Mutations in an antibody Fv modelled against SepF

The target is the cell division protein SepF, from environmental samples, and the sequence used may cover only one domain of it. The binding site is a helical stretch together with neighbouring strands and loops. The binder is an antibody Fv made of a VH and a VL chain. Every structure and effect described here comes from computer prediction, and none has been measured.

Target sequence: MIVHRAVLDDITGIPDILDWLSDGDIVILEMSRLLTAETELKMAVDKIQSFVEADMAGEVIRLGQSRLLLLPSTFDISEGESFAY

Starting design: VH: EVQLVESGGDLVKPGGSLKLSCAASGFTFDFSWESWVRQTPDKRLEWVATIGWTGISKYYPDTVKGRFTISRDNAKNTLYLQMSSLKSEDTAMYYCTRRPGGTISSVRRTIYWGQGTSVTVSS VL: NIMMTQSPSSLAVSAGEKVTMNCKSSQSIYKKFRKKDVLAWYQQKPGQSPKLLIYWASNRASGVPDRFTGSGSGTDFTLTISSVQTEDLAVYYCHQNIFAAGLTFGGGTKLEIK

The two are predicted to dock like this:
């Protein structure tokens, strides 16, 4: 099992990400380069959500404004907590 | 607290059309999956439609495919079900559901359900 | 579509007793690619909407008491309530969450408390 760091430059990078998830690996995906390309961002998010959550029963977790944590179905994640320092 | 409120249920004749709405209040949804599930008079539950967060991917069972269209408006936090060519077997209580997406601050392992809106298809 | 068959259709027990109810799928709902049985259990109390109890056959949803246990794999699944409370009066539904297989529900098991 590998945790991949990836930057998505356009929608052509999605098949490689899906291949990693198919192998049971975790992906941390940066999408900041797509934020100004709203149509391409929407298509990318739709493909990722559909594959990860509908097809493989994994989970897509939003990490801030431009990143996703992509989990294959073999992982579960605890409920979030809030902190005070 | 999440609240889902369905509306638009009515008595219609066979062959008619109806549009259901589901308004959400409470917290902001990110990457949510939204669905319509109906409960027939005999208390059986039947999935009707599901839509992804972007509104692009939509899924239907064969029993309603071609007759029902799910859509969502994320700016209004509202889910819709457009029903056409209605049949008596479409008579049910229609629930909307929402599975919230996970964020860095919150992952909840639950699915929210509305209270339902009643649709009756009868001559 | 994958058909879901629940048994018994109803049962009645006294508070504190253990109950077991069953759900059988017409085909395996285990996906080797997904490495999970995609089965959920729902509770619907009188006059209320359904509430998720169990996902992935055995994982408790948020806020679900420890007395609820899901088990089984492949085609045969079980919901067990180890010590029934009066508030557990409900109909319980199993549900397979595979989009291509129709996202089908079982017919329900009605639990009554004597």
């Amino acid at each position: 099992m590998i945790v991949h760091r990836a930057v998505l430059d356009d929608i052509t990078g999605i098949p490689d990400i899906l291949d990693w998830l198919s192998d049971g690996d975790i992906v941390i995906l940066e999408m900041s380069r797509l934020l100004t390309a709203e149509t391409e961002l929407k298509m990318a998010v739709d493909k990722i959500q559909s594959f990860v959550e509908a097809d493989m029963a994994g989970e897509v977790i939003r990490l801030g404004q431009s990143r996703l944590l992509l989990l294959p179905s073999t992982f579960d994640i605890s409920e979030g907590e809030s902190f005070a320092y | 607290e999440v609240q889902l409120v369905e509306s638009g249920g009515d008595l219609v004749k066979p062959g008619g059309s109806l549009k259901l709405s589901c308004a959400a209040s409470g917290f902001t949804f990110d990457f949510s999956w939204e669905s319509w599930v109906r409960q027939t008079p005999d208390k059986r539950l039947e999935w009707v439609a599901t839509i992804g967060w972007t509104g692009i991917s939509k899924y239907y069972p064969d029993t309603v495919k071609g007759r029902f269209t799910i859509s969502r408006d994320n700016a209004k936090n509202t889910l819709y079900l457009q029903m056409s060519s209605l049949k008596s077997e479409d008579t049910a209580m229609y629930y909307c559901t929402r599975r919230p997406g996970g964020t860095i601050s919150s992952v909840r392992r639950t699915i929210y359900w509305g209270q339902g809106t009643s649709v009756t298809v009868s001559s | 579509n994958i058909m879901m068959t629940q048994s018994p259709s109803s049962l009645a027990v006294s508070a504190g007793e253990k109950v077991t109810m069953n759900c059988k799928s017409s085909q395996s709902i285990y996906k080797k690619f997904r490495k999970k049985d995609v089965l959920a259990w729902y509770q619907q109390k009188p006059g209320q909407s359904p509430k998720l109890l169990i996902y992935w056959a055995s994982n408790r949803a948020s806020g679900v008491p420890d007395r609820f246990t899901g088990s089984g794999s492949g085609t045969d699944f079980t919901l067990t309530i180890s010590s029934v409370q009066t508030e557990d009066l409900a109909v319980y539904y199993c549900h397979q969450n595979i989009f291509a297989a129709g996202l089908t529900f079982g017919g329900g098991t009605k639990l009554e408390i004597k």

Residues are numbered sequentially along each chain, not by an antibody numbering scheme. Binder residues carry the prefix VH or VL, and residues without a prefix belong to SepF. The site runs along the helical surface from K42 to D55, through a loop at M56 to G58, and onto the strand from E59 to L63, with L69, L71, F75 and I77 beyond. Each mutant is compared with the reference, the best design up to that point, which at first is the starting design.

1. VH S57G is expected to hurt. In the reference, this CDR-H2 serine hydrogen-bonds to D46 and S50, and its backbone also bonds to D46. Glycine removes the hydroxyl and makes the backbone more flexible, either of which may unsettle this particular design. The mutant cannot be placed reliably on SepF, so its contacts are unknown, and the reference stands.

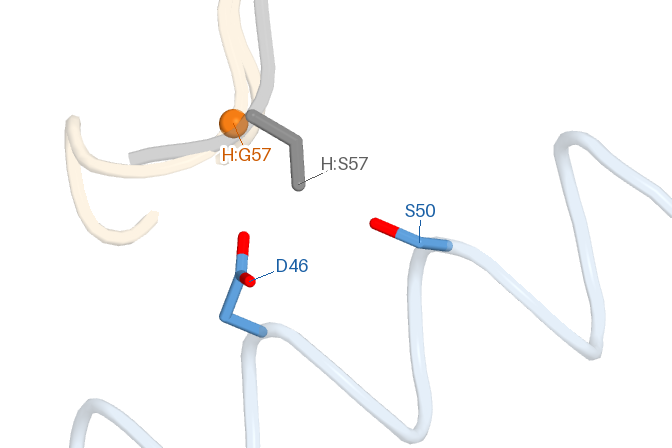
VH S57G beside SepF D46 and S50, with the old side chain in gray, the new one in orange and target residues in blue. Dashes in these pictures mark polar contacts in a single prediction; the description keeps to bonds found in a majority of the models.

2. VL W56L is expected to make little difference. The CDR-L2 tryptophan only grazes A57, and the smaller leucine has no consistent contact with SepF. A large ring at the margin of the interface apparently contributes little. The mutation is not kept.

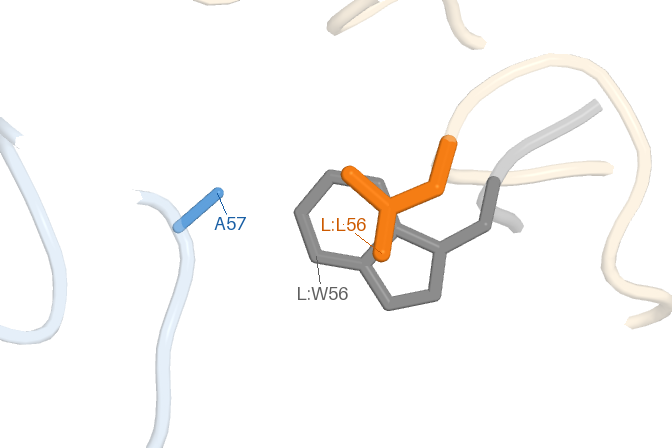
VL W56L and SepF A57.

3. With VH G52V, no real change is expected. The CDR-H2 glycine lies just within reach of Q49, while valine brushes D46, Q49 and S50 without packing firmly. Nearby, VH W53 bonds to Q49 through its side chain instead of its backbone, and VH I56 gains contact with M43. There seems to be room for a side chain here, but valine brings no net benefit and is not retained.

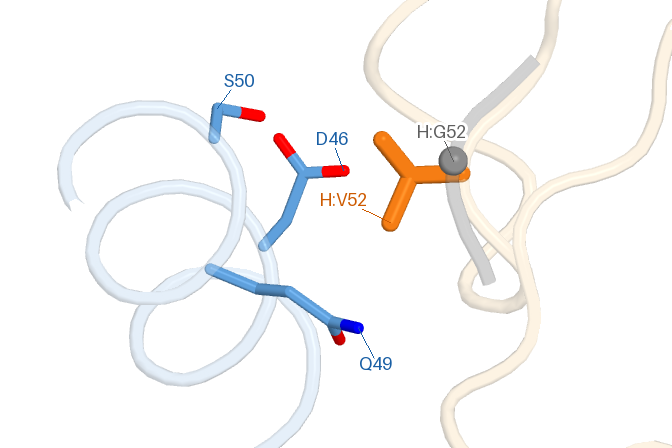
VH G52V with SepF D46, Q49 and S50.

4. VH W33K is expected to hurt severely. The CDR-H1 tryptophan lies against Q49, S50, E53 and A54 and hydrogen-bonds to E53. Lysine could in principle pair with that glutamate, but no dependable binding arrangement emerges for the mutant. The likely reason is that a thin, flexible chain cannot replace a broad, rigid ring that covers the helix. The tryptophan stays.

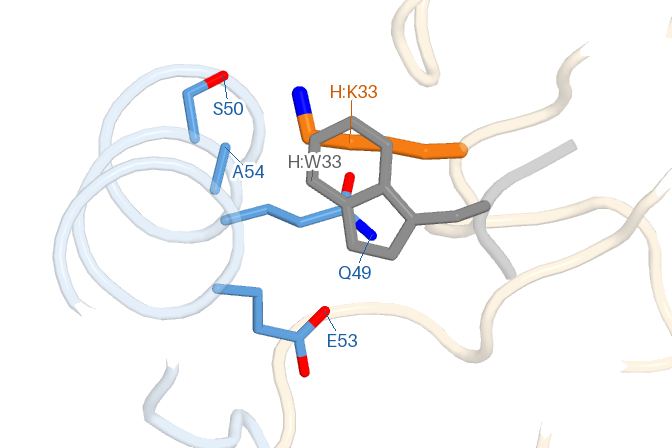
VH W33K laid onto the earlier design's pose, with SepF Q49, S50, E53 and A54.

5. Together, VH G102A + VL I98W are expected to help. In CDR-H3, alanine preserves the backbone-to-backbone hydrogen bond that glycine makes with R62. In CDR-L3, tryptophan reaches A57, whereas isoleucine has no lasting contact. The Fv shifts on the target, bringing VL F99 against A57, VL K31 into a hydrogen bond with the A57 backbone, and VH Y59 against A54. Better coverage of the loop around A57 is a plausible explanation, although neither mutation is tested alone. This mutant becomes the reference.

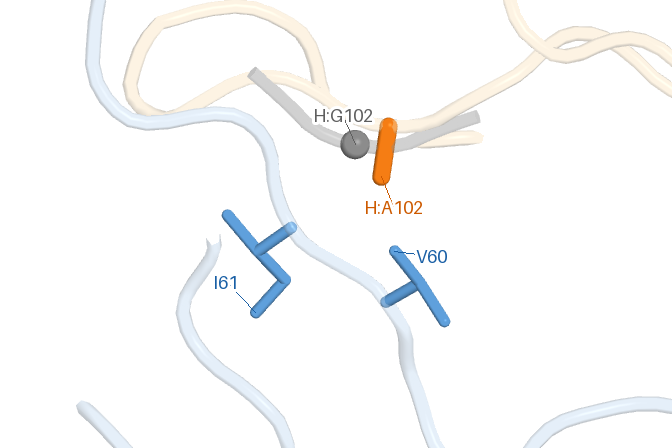
VH G102A with SepF V60 and I61.

6. The mutation VH I56T is expected to hurt. Isoleucine in CDR-H2 rests against both K42 and D46, but threonine reaches only D46. Lysine has a long hydrocarbon stem that suits a nonpolar partner, and the smaller, more polar threonine probably leaves it less well covered. Isoleucine is retained.

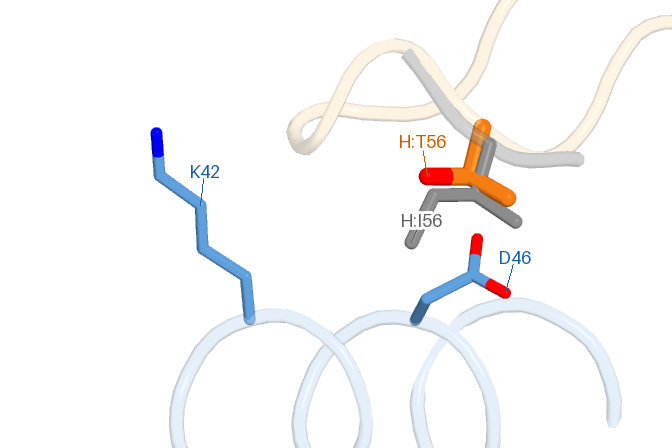
VH I56T with SepF K42 and D46.

7. VH S57G, now made in the current reference, is expected to be roughly neutral. The side-chain hydrogen bonds to D46 and S50 disappear, but the backbone bond to D46 survives. Elsewhere, VH R109 bonds to the A57 backbone and VL R34 forms a salt bridge with E79, while VH A102 loses its bond to R62. The contrast with mutant 1 suggests that the need for this hydroxyl depends on the rest of the interface. The reference keeps its serine.

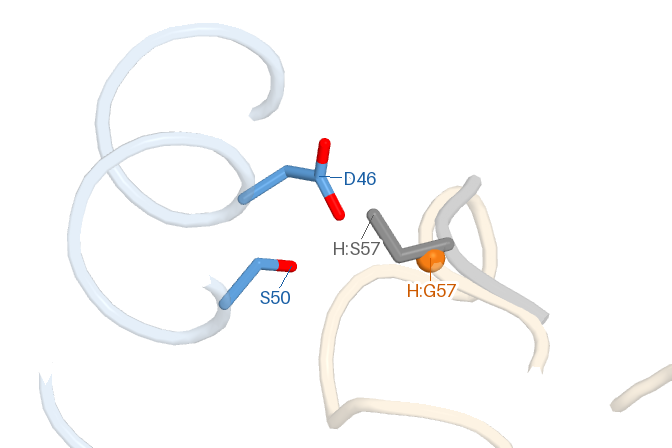
VH S57G in the current reference, with SepF D46 and S50.

8. VH F31L + VH G52L + VL F99R is expected to help greatly. In CDR-H1, VH L31 keeps the backbone bond to Q49 and the contact with R62, and it trades the phenylalanine's contact with V45 for packing against Q49, V60 and L68. VH L52 presses on D46 and Q49, which glycine is too small to do and valine only approached in mutant 3. In CDR-L3, VL R99 gives up the ring's packing on D55 and M56, stays against A57 and hydrogen-bonds to the D55 backbone. Among other adjustments, VH W53 gains contact with K42 and a side-chain bond to Q49, VH F29 bonds to R62 through its backbone, and VH S57 lets go of S50. A closer fit around Q49 and a polar anchor near the loop may both contribute, but their shares cannot be separated. All three mutations enter the reference.

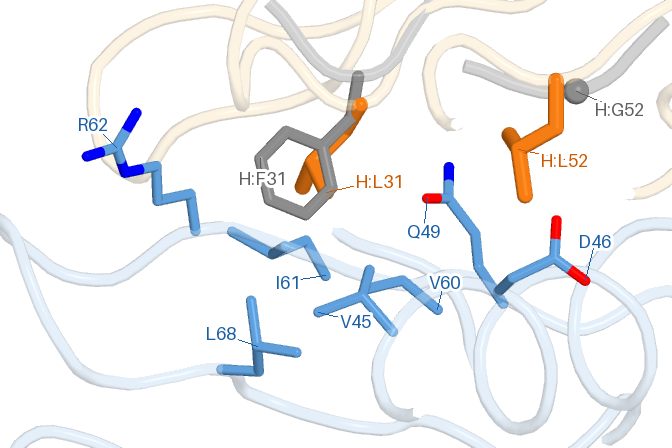
VH F31L + VH G52L with SepF V45, D46, Q49, V60, I61, R62 and L68.

9. The pair VH S57Q + VL F33Y is expected to hurt badly. Glutamine keeps the backbone bond to D46 and lies against S50, but loses the serine's side-chain bond to D46. In CDR-L1, tyrosine maintains the contact with F75 and adds T74, while VH L31 comes away from R62. Glutamine may be too long for a place so close to the helix, but these modest changes do not fully explain the size of the loss, and either mutation could be responsible. Both are discarded.

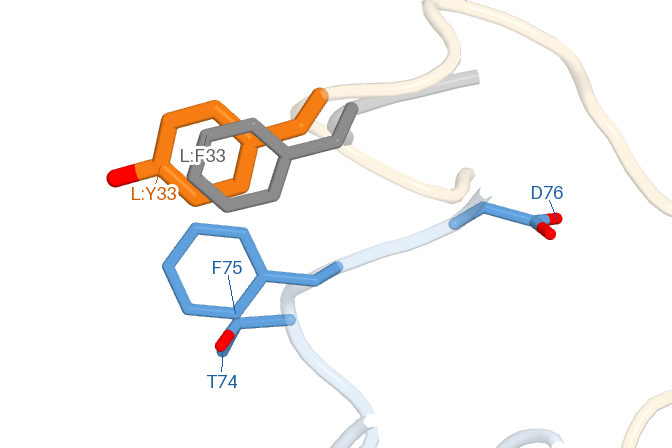
VL F33Y with SepF T74, F75 and D76.

10. Little change is expected from VH F29Y + VH I104S. In the reference, VH F29 of CDR-H1 lies against R62 and bonds to it through the backbone, and VH I104 of CDR-H3 rests on L63. Neither replacement stays in touch with SepF, but VH D30 forms a salt bridge with R62. Either the new charge pair offsets the losses or the old contacts matter little. The reference is unchanged.

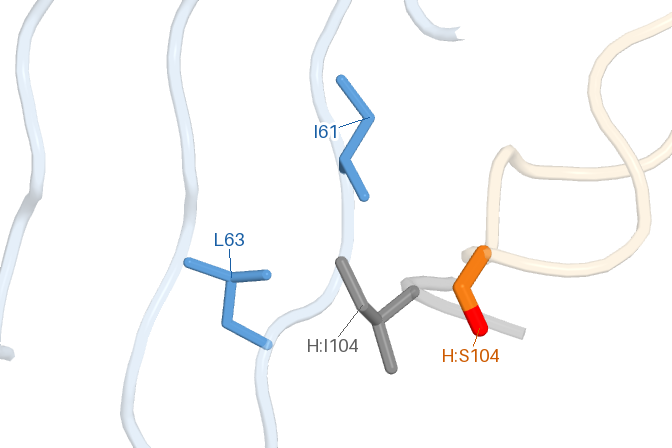
VH I104S with SepF I61 and L63.

11. VH W53F is expected to hurt greatly. The CDR-H2 tryptophan covers K42 and V45 and hydrogen-bonds to Q49. Phenylalanine, which is smaller and lacks the indole NH, is left with only a backbone bond to Q49. VH L31 also pulls away from Q49 and R62, and VH W33 from Q49, and new contacts with V45, S50 and A54 elsewhere do not make up for this. The tryptophan seems to support its neighbours as well as making contacts itself, and it is kept.

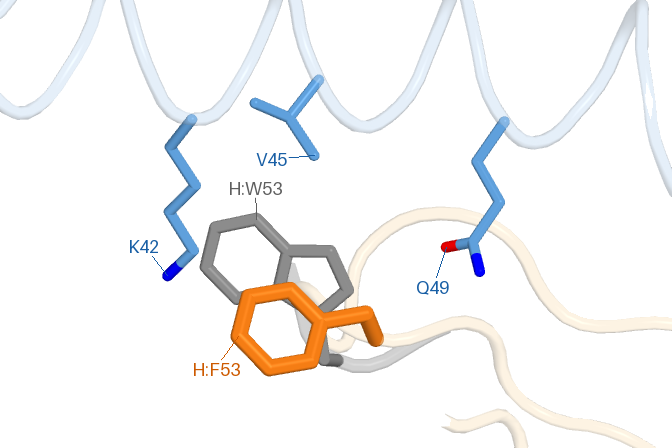
VH W53F with SepF K42, V45 and Q49.

12. Combining VH S57G + VL A101Y is expected to hurt considerably. Glycine again leaves only the backbone bond to D46. The CDR-L3 tyrosine settles against A54, which alanine scarcely reaches, but VH W33 loses S50 and A54, and VL W98 loses A57. New hydrogen bonds from VH Y59 to S50 and from VH I104 to R62 are not enough. The bulky tyrosine may crowd both tryptophans, although the glycine cannot be excluded, since its effect varies with the background. Neither mutation is carried forward.

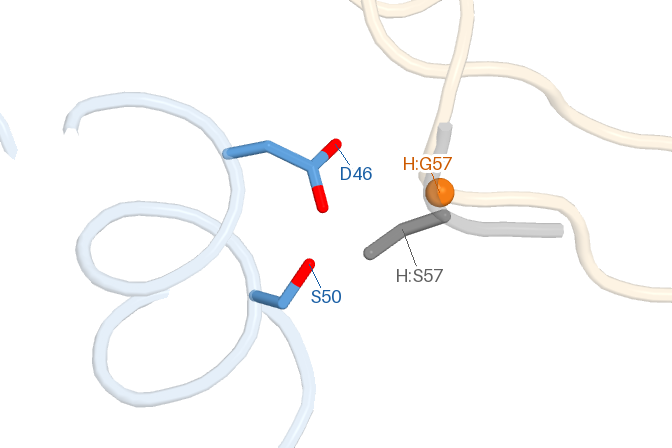
VH S57G with SepF D46 and S50.

13. VL F33M + VL R34Q is expected to leave binding about the same. In CDR-L1, methionine takes over the contact with F75 and adds T74. Glutamine replaces the arginine's salt bridge to D76 with a hydrogen bond to that residue's backbone, and packs against F75 and D76. VH R109 now pairs with D76, and VL K31 bonds to the S73 backbone. This edge of the site appears to accept alternative partners, and the reference stays as it is.

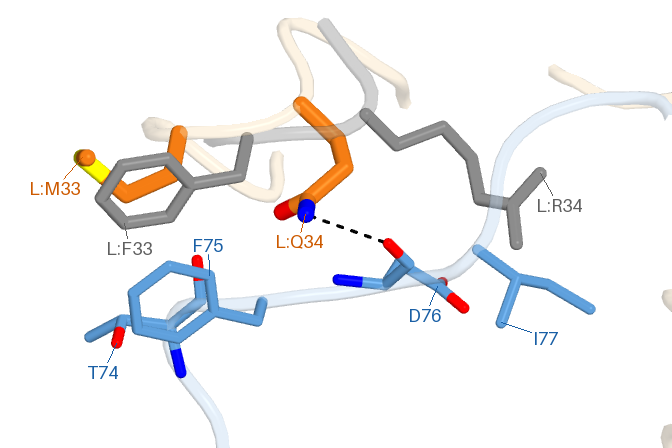
VL F33M + VL R34Q with SepF T74, F75, D76 and I77.

14. VH F29D is expected to help. The phenylalanine's contacts with R62 vanish, and aspartate makes no persistent contact of its own. Instead, VH D30 forms a salt bridge with R62, VH S57 regains its bond to S50 and VL R99 packs against M56, while VH A102 releases I61 and R62. The benefit appears indirect. The same salt bridge arises in mutant 10 without a net gain, so it may not be the whole explanation, and extra negative charge in the vicinity of R62 could also matter. This mutant becomes the reference.

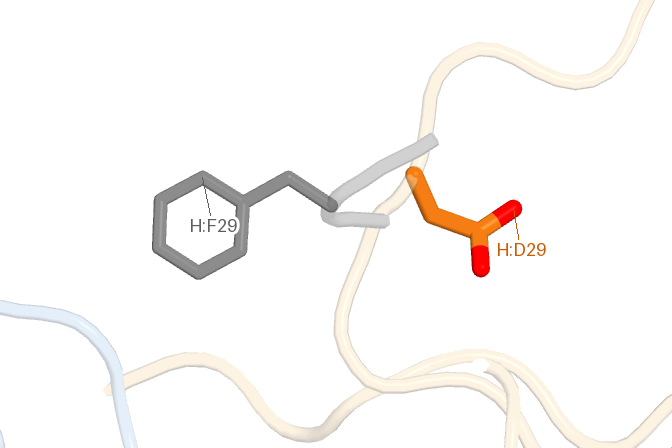
VH F29D, with the old binder laid onto the new pose and no SepF residue close enough to be drawn.

15. The combination VH L31A + VH T54V + VH A102K is expected to hurt severely. Alanine loses the leucine's hold on Q49, V60 and R62. Valine adds contact with V45 but cannot make the threonine's hydrogen bond to D46. Lysine, in place of an alanine that only skims the strand, forms a salt bridge with E59, packs on I61 and bonds to the R62 backbone. The Fv shifts, however, and although some neighbours pick up Q49 and S50, VH W33 loses both, along with its bond to E53. The gains on the strand apparently cannot repay a disturbed fit on the helix, but no single mutation can be blamed. The mutant is set aside.

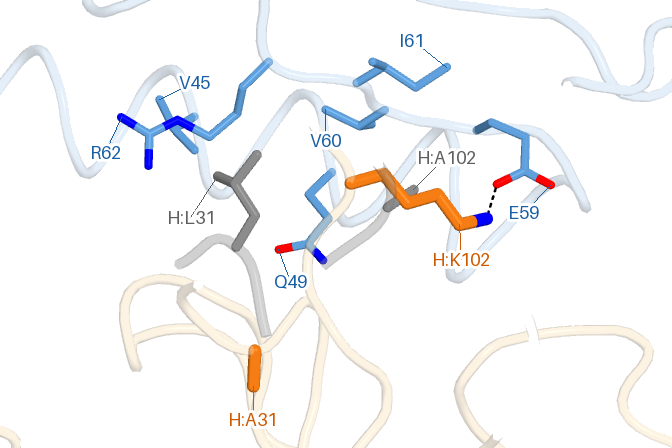
VH L31A + VH A102K with SepF V45, Q49, E59, V60, I61 and R62.

The best design overall is mutant 14, which carries VH F29D + VH F31L + VH G52L + VH G102A + VL I98W + VL F99R. It is predicted to bind far better than the starting design, and its interface is modelled with confidence.

Final design: VH: EVQLVESGGDLVKPGGSLKLSCAASGFTDDLSWESWVRQTPDKRLEWVATILWTGISKYYPDTVKGRFTISRDNAKNTLYLQMSSLKSEDTAMYYCTRRPGATISSVRRTIYWGQGTSVTVSS VL: NIMMTQSPSSLAVSAGEKVTMNCKSSQSIYKKFRKKDVLAWYQQKPGQSPKLLIYWASNRASGVPDRFTGSGSGTDFTLTISSVQTEDLAVYYCHQNWRAAGLTFGGGTKLEIK

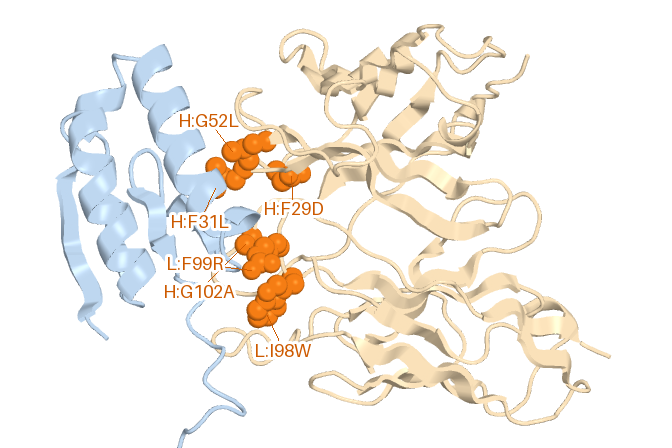
The whole final complex, with SepF in pale blue, the Fv in pale orange and the side chains that differ from the start as orange spheres.

Against SepF, the predictions favor a close fit to the helix from K42 to A54, built on tryptophans at VH 33 and VH 53 that combine broad packing with hydrogen bonds to E53 and Q49. Around them, the preferred design has leucines at VH 31 and VH 52 against Q49, a nonpolar isoleucine at VH 56, and small hydroxyl side chains at VH 54 and VH 57 facing D46. It also has aspartates at VH 29 and VH 30, the latter paired with R62, and it covers the loop at A57 with VL W98 and VL R99. Several of these preferences rest on mutations made together. The positions at VL 33, VL 34 and VL 56 appear more forgiving. The predictions argue against replacing either VH tryptophan or shortening VH I56 and, less directly, against adding bulk at VH 57 or VL 101 or gaining new contacts at the cost of dislodging VH W33 from the helix.